# Minibinder substitutions against a PadR family regulator

A single tyrosine is the only aromatic residue in this site on the PadR family transcriptional regulator from Chishuiella sp. Much of the remaining surface is helical, with leucines and isoleucines among charged and polar side chains.

Target sequence: MIDSQLYKGSLQPILLKLLQDNGKMYGYEMTQKIKLISNNQLEIKEGALYPALHKLEAQGIIEVEAEKIDGRIRKYYKLTEFGEKESVNRLQSIVNTLEQLQQLLQPQNI

The starting design, a 66-residue minibinder, meets the site with two helices.

Starting sequence: SEEESEERRERLERIERLKREAISLKERYRRMKREGIGPDDPELQEAGEQLVVLVAMLQSEIAALQ

The predicted pose of the binder on its target:
């Protein structure tokens, strides 16, 4: 498993939050930001990153912008209008998840 | 085995640490929101980003127990 540190599907919420806060980003920029905010505990490899981005694109949540700079093609990612609407309650969903996990970890449930 | 027991103990310890950190950050995030800090404020954005990452890590550690 290329990204064995993350539960399947957990990468999507992270990517969406980054795009929501920062506008458009390219892939390397996302991996570096995740590494920074996780205190180097999460290093997302290209083999995990780009399939996740492709899935979000196929769902219409993000779109790709291609730019030609000095003869090179650079791809940026950003939220679509639909993706912005889908992200409105993203952080509340994360809070709800945390509260569910707290219940699972209560001493009486062990 | 003792190796499996040690690994499980270490994972439970990481889970407890991640839980405490996530709860503390959630409370800080909510306090900033109540104080009227807007969605474009860098401190609020960073706190939200850190919270999403902490919850993802917590989910992954818990899934590995099961």
């Amino acid at each position: 498993m290329i990204d064995s540190q993350l539960y399947k599907g957990s990468l999507q919420p992270i990517l969406l939050k980054l795009l929501q806060d920062n506008g458009k980003m390219y892939g390397y920029e996302m991996t570096q930001k995740i590494k920074l905010i996780s205190n180097n505990q999460l290093e997302i490899k290209e083999g995990a990153l780009y399939p996740a981005l492709h899935k979000l694109e196929a769902q219409g949540i993000i779109e790709v912008e291609a730019e030609k700079i000095d003869g090179r093609i650079r791809k940026y990612y950003k939220l679509t209008e639909f993706g912005e609407k889908e992200s409105v309650n993203r952080l509340q969903s994360i809070v709800n998840t945390l509260e569910q996990l707290q219940q699972l970890l209560q001493p009486q449930n062990i | 085995s003792e190796e499996e027991s040690e690994e499980r103990r270490e994972r439970l310890e990481r889970i407890e640490r991640l839980k405490r950190e996530a709860i503390s950050l959630k409370e800080r995030y909510r306090r900033m929101k109540r104080e009227g800090i807007g969605p474009d404020d860098p401190e609020l954005q960073e706190a939200g980003e850190q919270l999403v990452v902490l919850v993802a890590m917590l989910q992954s550690e818990i899934a590995a127990l099961q």

All structures here are computed, so every effect on binding is a prediction rather than a measurement. Each round modifies the best design so far, called the template.

## Round 1: Ile15Glu + Ala22Arg + Gln59His

Taken together, Ile15Glu + Ala22Arg + Gln59His appear to strongly disfavor predicted binding. In the template, Ile15 and Ala22 rest on target Leu105 and Leu98, while Gln59 hydrogen-bonds to target Ser10. Charges probably suit those leucines poorly, but the variant cannot be placed reliably and no substitution can be singled out.

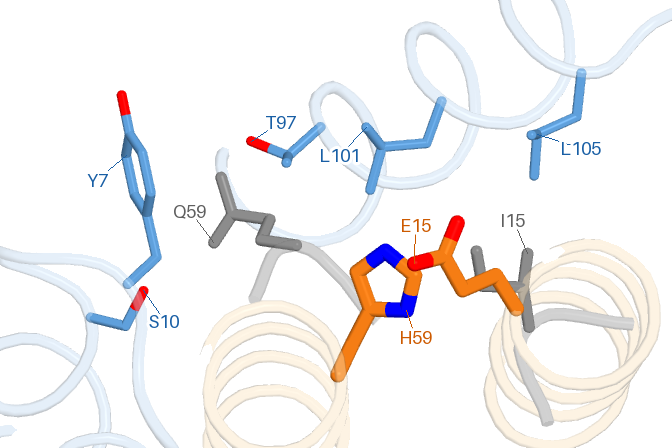
Gln59His and Ile15Glu overlaid on the earlier pose, with old side chains gray, new ones orange, and target residues including Ser10 and Leu105 blue. These views use one predicted model apiece and draw its polar contacts as dashes; some don't hold up in repeat predictions, and the text doesn't count them.

## Round 2: Ala22Ile

Adding Ala22Ile to the binder should leave predicted binding about the same. This helix 1 position trades target Leu98 for Leu101 as the pose shifts. New contacts nearby may offset losses that include the salt bridge from binder Arg30 to target Glu99.

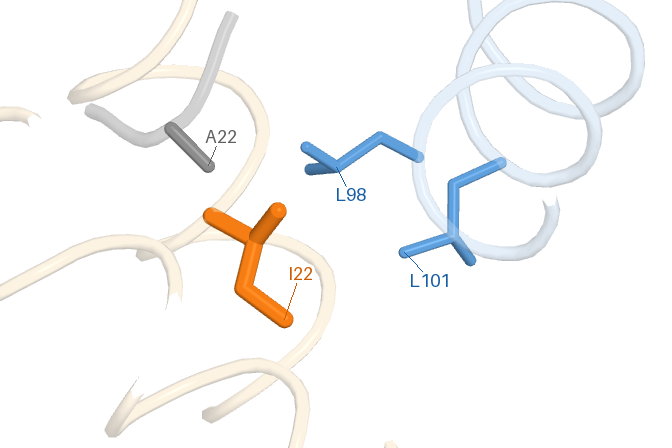
Ala22Ile with target Leu98 and Leu101.

## Round 3: Leu51Gln + Ser60Val + Ile62Leu

Against the target, Leu51Gln + Ser60Val + Ile62Leu is predicted to perform worse than the template. On binder helix 2, Gln51 brings a polar amide against target Val95 and Leu98. Val60 lacks serine's hydrogen bond to the target Tyr7 backbone, and Leu62 keeps target Leu105 but loses Leu101. Any of these could contribute.

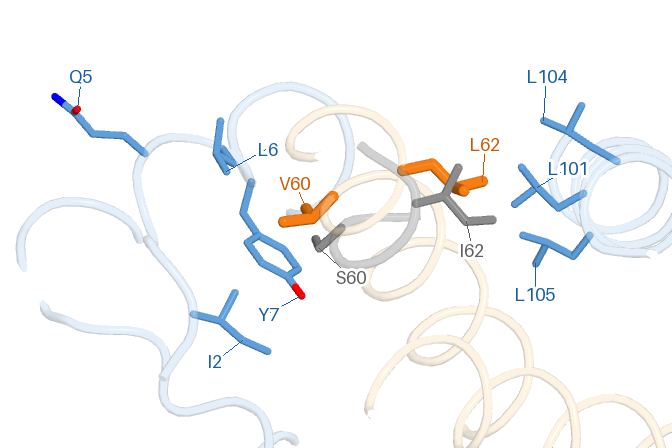
Ser60Val and Ile62Leu with target Leu6, Tyr7, Leu101 and Leu105.

## Round 4: Gln45Val + Glu49Gln + Gln59Ala

For the Gln45Val + Glu49Gln + Gln59Ala variant, predicted affinity falls sharply relative to the template. Binder Val45 only grazes target Asp21. Neutral Gln49 hydrogen-bonds to that aspartate but gives up glutamate's salt bridge to target Lys33 and hydrogen bond to Asn22. Binder Ala59 loses its hold on target Ser10 and Thr97. These helix 2 losses may add up.

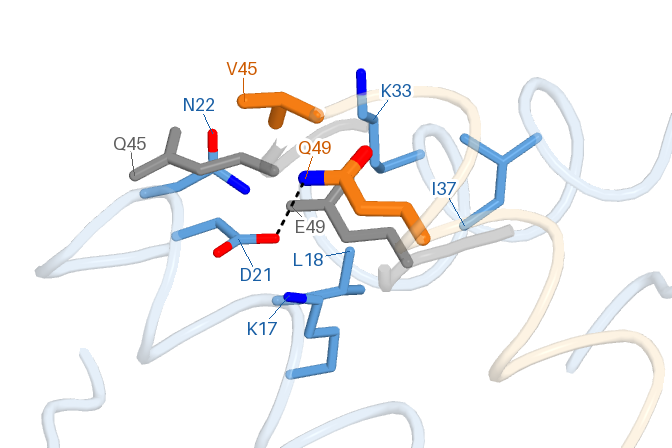
Glu49Gln and Gln45Val with target Asp21, Asn22 and Lys33.

## Round 5: Leu58Phe

Taken on its own, Leu58Phe appears to strongly disfavor binding in the model. Leucine touches target Leu101, while the ring also reaches Leu98, Gln102 and Leu105. Yet binder Ile23 and Glu49 lose packing, suggesting that the extra bulk disturbs the fit elsewhere.

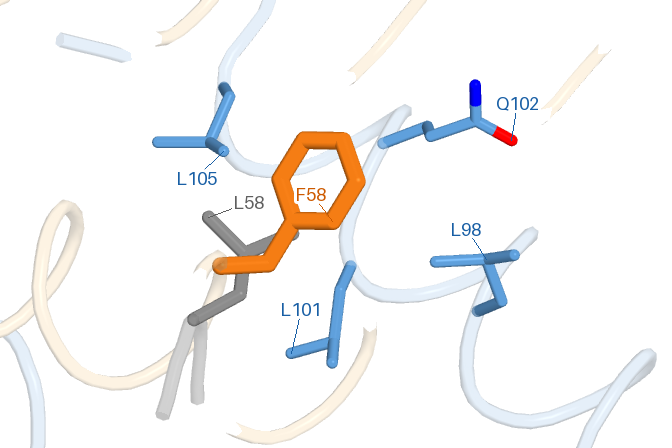
Leu58Phe with target Leu98, Leu101, Gln102 and Leu105.

## Round 6: Tyr29Val + Gln45Asp + Ser60Tyr

Adding Tyr29Val + Gln45Asp + Ser60Tyr is expected to make binding much weaker. Binder Val29 no longer reaches target Leu91, and Asp45 sets a negative charge beside target Asp21. Binder Tyr60 gains target Ile2 but forfeits the hydrogen bond to Tyr7. Lost packing and repulsion are plausible causes, though neither is isolated.

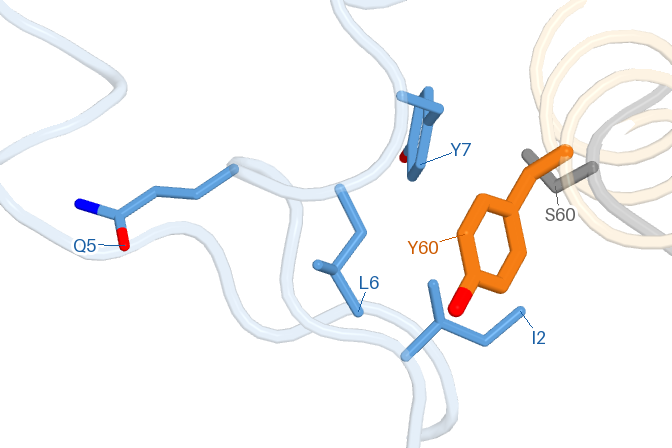
Ser60Tyr with target Ile2, Leu6 and Tyr7.

## Round 7: Ser60Trp

Against the target, Ser60Trp is predicted to perform on par with the template. The side chain leaves target Leu6 and Tyr7 for Ser10, Leu11, Ile14 and Leu42. This largely nonpolar packing may compensate for hydrogen bonds lost at binder positions 59 and 60.

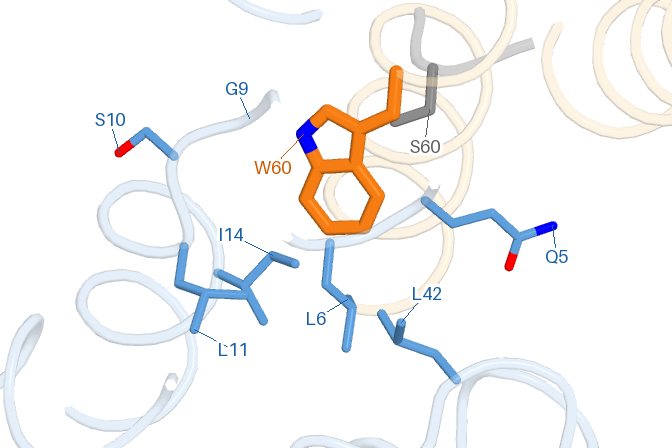
Ser60Trp with target Ser10, Leu11, Ile14 and Leu42.

## Round 8: Glu49Ala + Val52Glu + Leu58Phe

For the Glu49Ala + Val52Glu + Leu58Phe variant, computed affinity falls far below the template's. No dependable pose emerges. Alanine cannot bridge to target Lys33, and glutamate probably fits poorly where binder Val52 nestles among target Pro13, Ile14, Lys17 and Ile94. However, Leu58Phe is already costly alone, so the share of the other two is unknown.

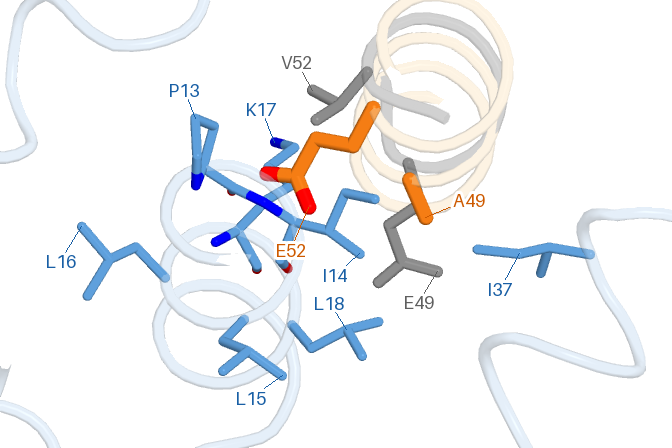
Glu49Ala and Val52Glu overlaid on the earlier pose, with target Pro13, Ile14, Lys17 and Ile37.

## Round 9: Asp40Asn

Taken on its own, Asp40Asn appears binding-neutral in the model. Neither side chain at this binder loop position makes lasting contact with the target, which may be why the charge matters little.

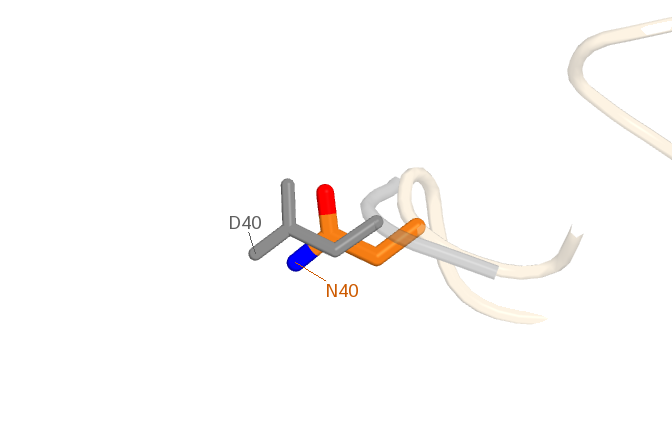
Asp40Asn, with no target residue near enough to draw.

## Round 10: Gln45Lys

Adding Gln45Lys should make little difference to predicted binding. Lysine keeps the packing against target Asp21 and hydrogen-bonds to its backbone, but forms no salt bridge despite the opposite charges. Meanwhile, binder Gln59 loses its bond to target Ser10.

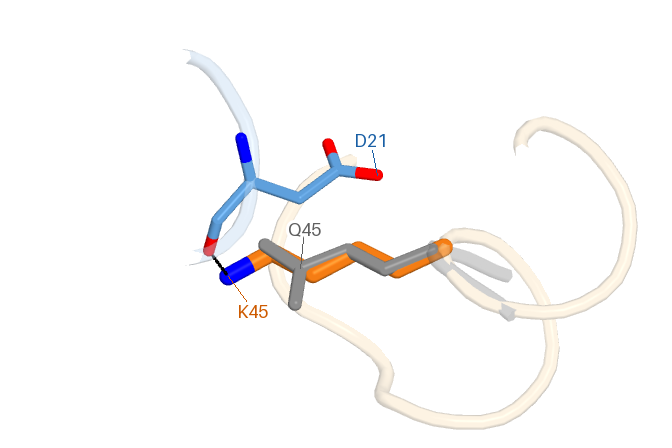
Gln45Lys with target Asp21.

## Round 11: Gln66His

Against the target, the modelled Gln66His variant performs about as well as the template. The binder's last residue has no persistent target contact in either form, consistent with a minor role.

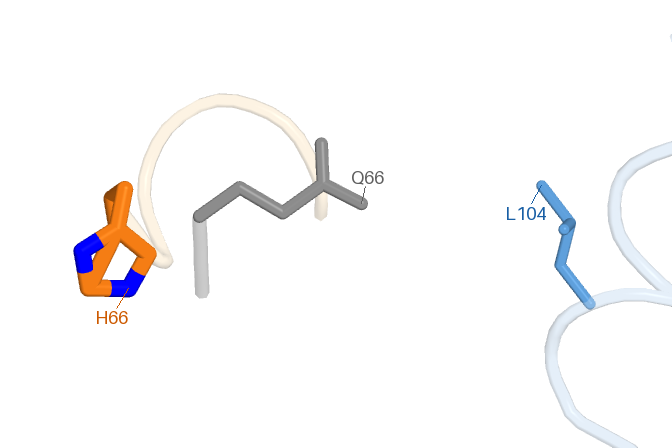
Gln66His with target Leu104.

## Round 12: Lys26Ala

For the Lys26Ala variant, predicted affinity stays level. Shortening this helix 1 residue removes a salt bridge to target Glu99 and most of its packing against Val95 and Leu98. Binder Leu51 picks up target Leu98, but the contacts do not fully explain the tolerance. The starting design remains the template.

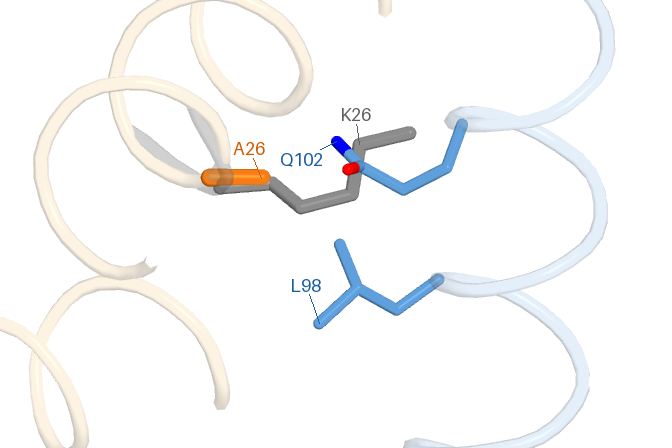
Lys26Ala with target Leu98 and Gln102, the old binder overlaid on the new pose.

## Round 13: Ile23Phe + Gly38Pro + Ser60Thr

Taken together, Ile23Phe + Gly38Pro + Ser60Thr appear to favor predicted binding, and all three enter the template. Binder Phe23 retains target Gln102 and adds nonpolar contact with Leu98. Pro38 stays clear of the target but may stiffen the binder's loop. Thr60 preserves the hydrogen bond to the target Tyr7 backbone, although binder Gln59 loses its bond to target Ser10. The gain cannot be assigned to one substitution.

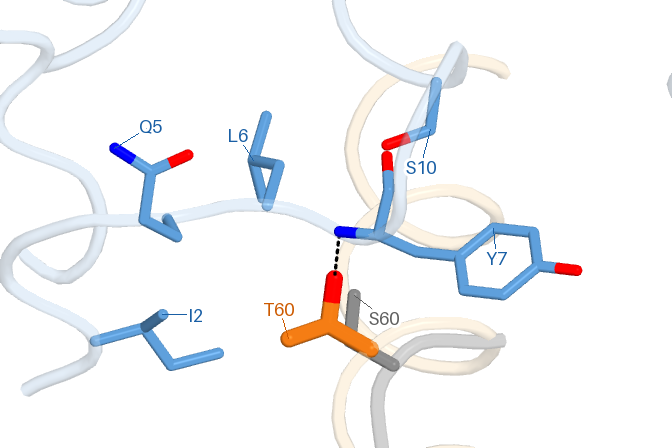
Ser60Thr with target Leu6, Tyr7 and Ser10.

## Round 14: Ala56Tyr

Adding Ala56Tyr is expected to make binding tighter, and the variant becomes the template. On helix 2, alanine touches target Leu6 and Ile14, whereas tyrosine spreads across Gly9, Ser10, Leu11, Ile14 and Leu42. The ring probably fills a largely nonpolar space that a methyl group leaves open.

Nearby, binder Gln59 gains a hydrogen bond to the target Leu6 backbone. Binder Ile62 now meets target Tyr7, which loses its bond to binder Thr60 and its contact with Ala63.

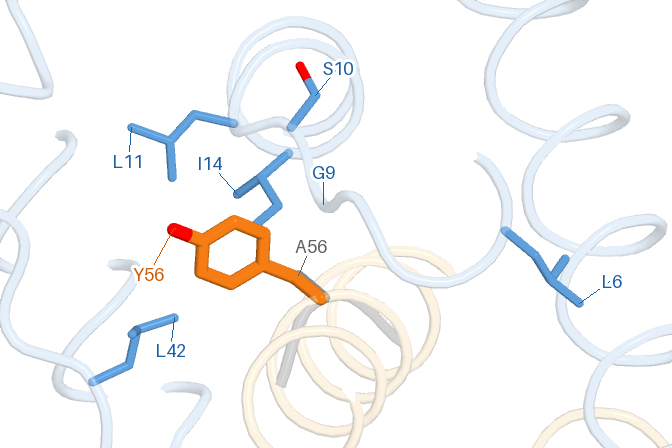
Ala56Tyr with target Gly9, Ser10, Leu11, Ile14 and Leu42.

## Round 15: Gln50Lys

Against the target, Gln50Lys is predicted to match the template, and it is not carried forward. Both side chains lean on target Ile37, probably through their methylene groups, leaving the charge at the tip unimportant.

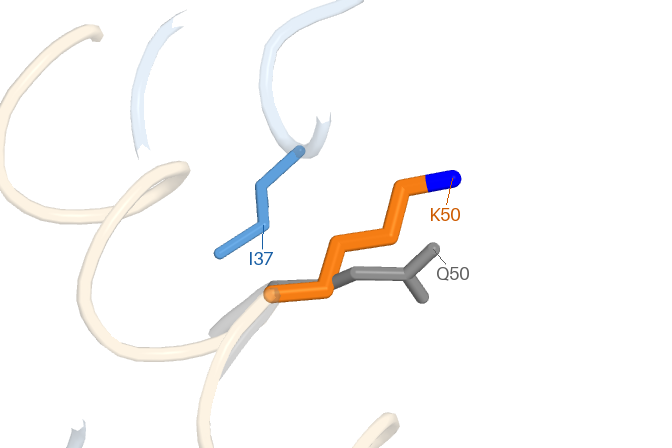
Gln50Lys with target Ile37.

## Round 16: Gln59Ser

For the Gln59Ser variant, predicted affinity falls, so the template keeps glutamine. Serine seems too short to maintain the hydrogen bond to the target Leu6 backbone or the packing against Tyr7 and Gly9. Binder Lys19 and Lys26 also lose hydrogen bonds to target Leu105 and Gln102.

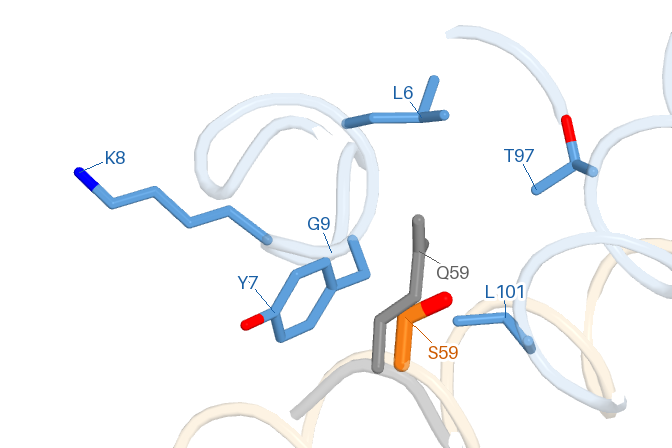
Gln59Ser with target Leu6, Tyr7 and Gly9.

## The final design and what the target wants

The best design overall comes from round 14 and carries Ile23Phe + Gly38Pro + Ala56Tyr + Ser60Thr. It is predicted to bind better than the start, with a confidently modelled interface.

Final sequence: SEEESEERRERLERIERLKREAFSLKERYRRMKREGIPPDDPELQEAGEQLVVLVYMLQTEIAALQ

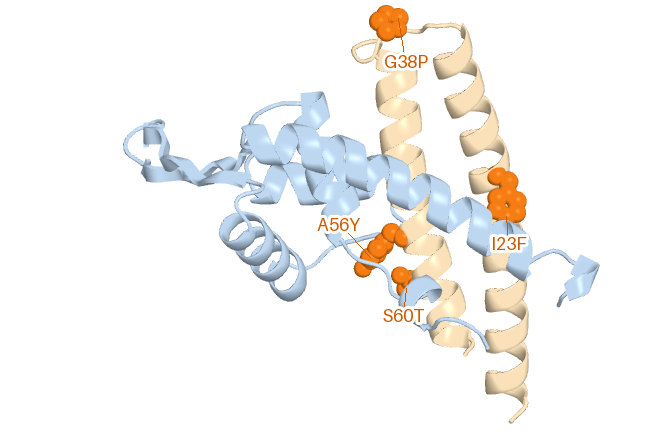
The final complex, with the target pale blue, the binder pale orange and side chains that differ from the start as orange spheres.

The predictions favor a nonpolar face on binder helix 2, with Val52, Val53 and Val55 covering target Ile14, Ile37 and Ile94. The clearest preferences are tyrosine at 56, reaching target Leu11 and Leu42, and a long polar glutamine at 59 beside target Leu6 and Tyr7. Placement seems to matter, since tryptophan at 60 reaches much the same patch as Tyr56 without a gain.

On helix 1, binder Lys19, Ala22, Phe23 and Tyr29 cover target Leu105, Leu98 and Leu91, although Phe23 is supported only together with Pro38 and Thr60. Binder positions 26, 40, 45, 50 and 66 tolerate the single substitutions tried.

The predictions argue against phenylalanine at binder position 58 and serine at 59. More tentatively, because the evidence comes from combined substitutions, they favor keeping Glu49, avoiding charges at 15, 22 and 52, and avoiding an acid at 45 beside target Asp21.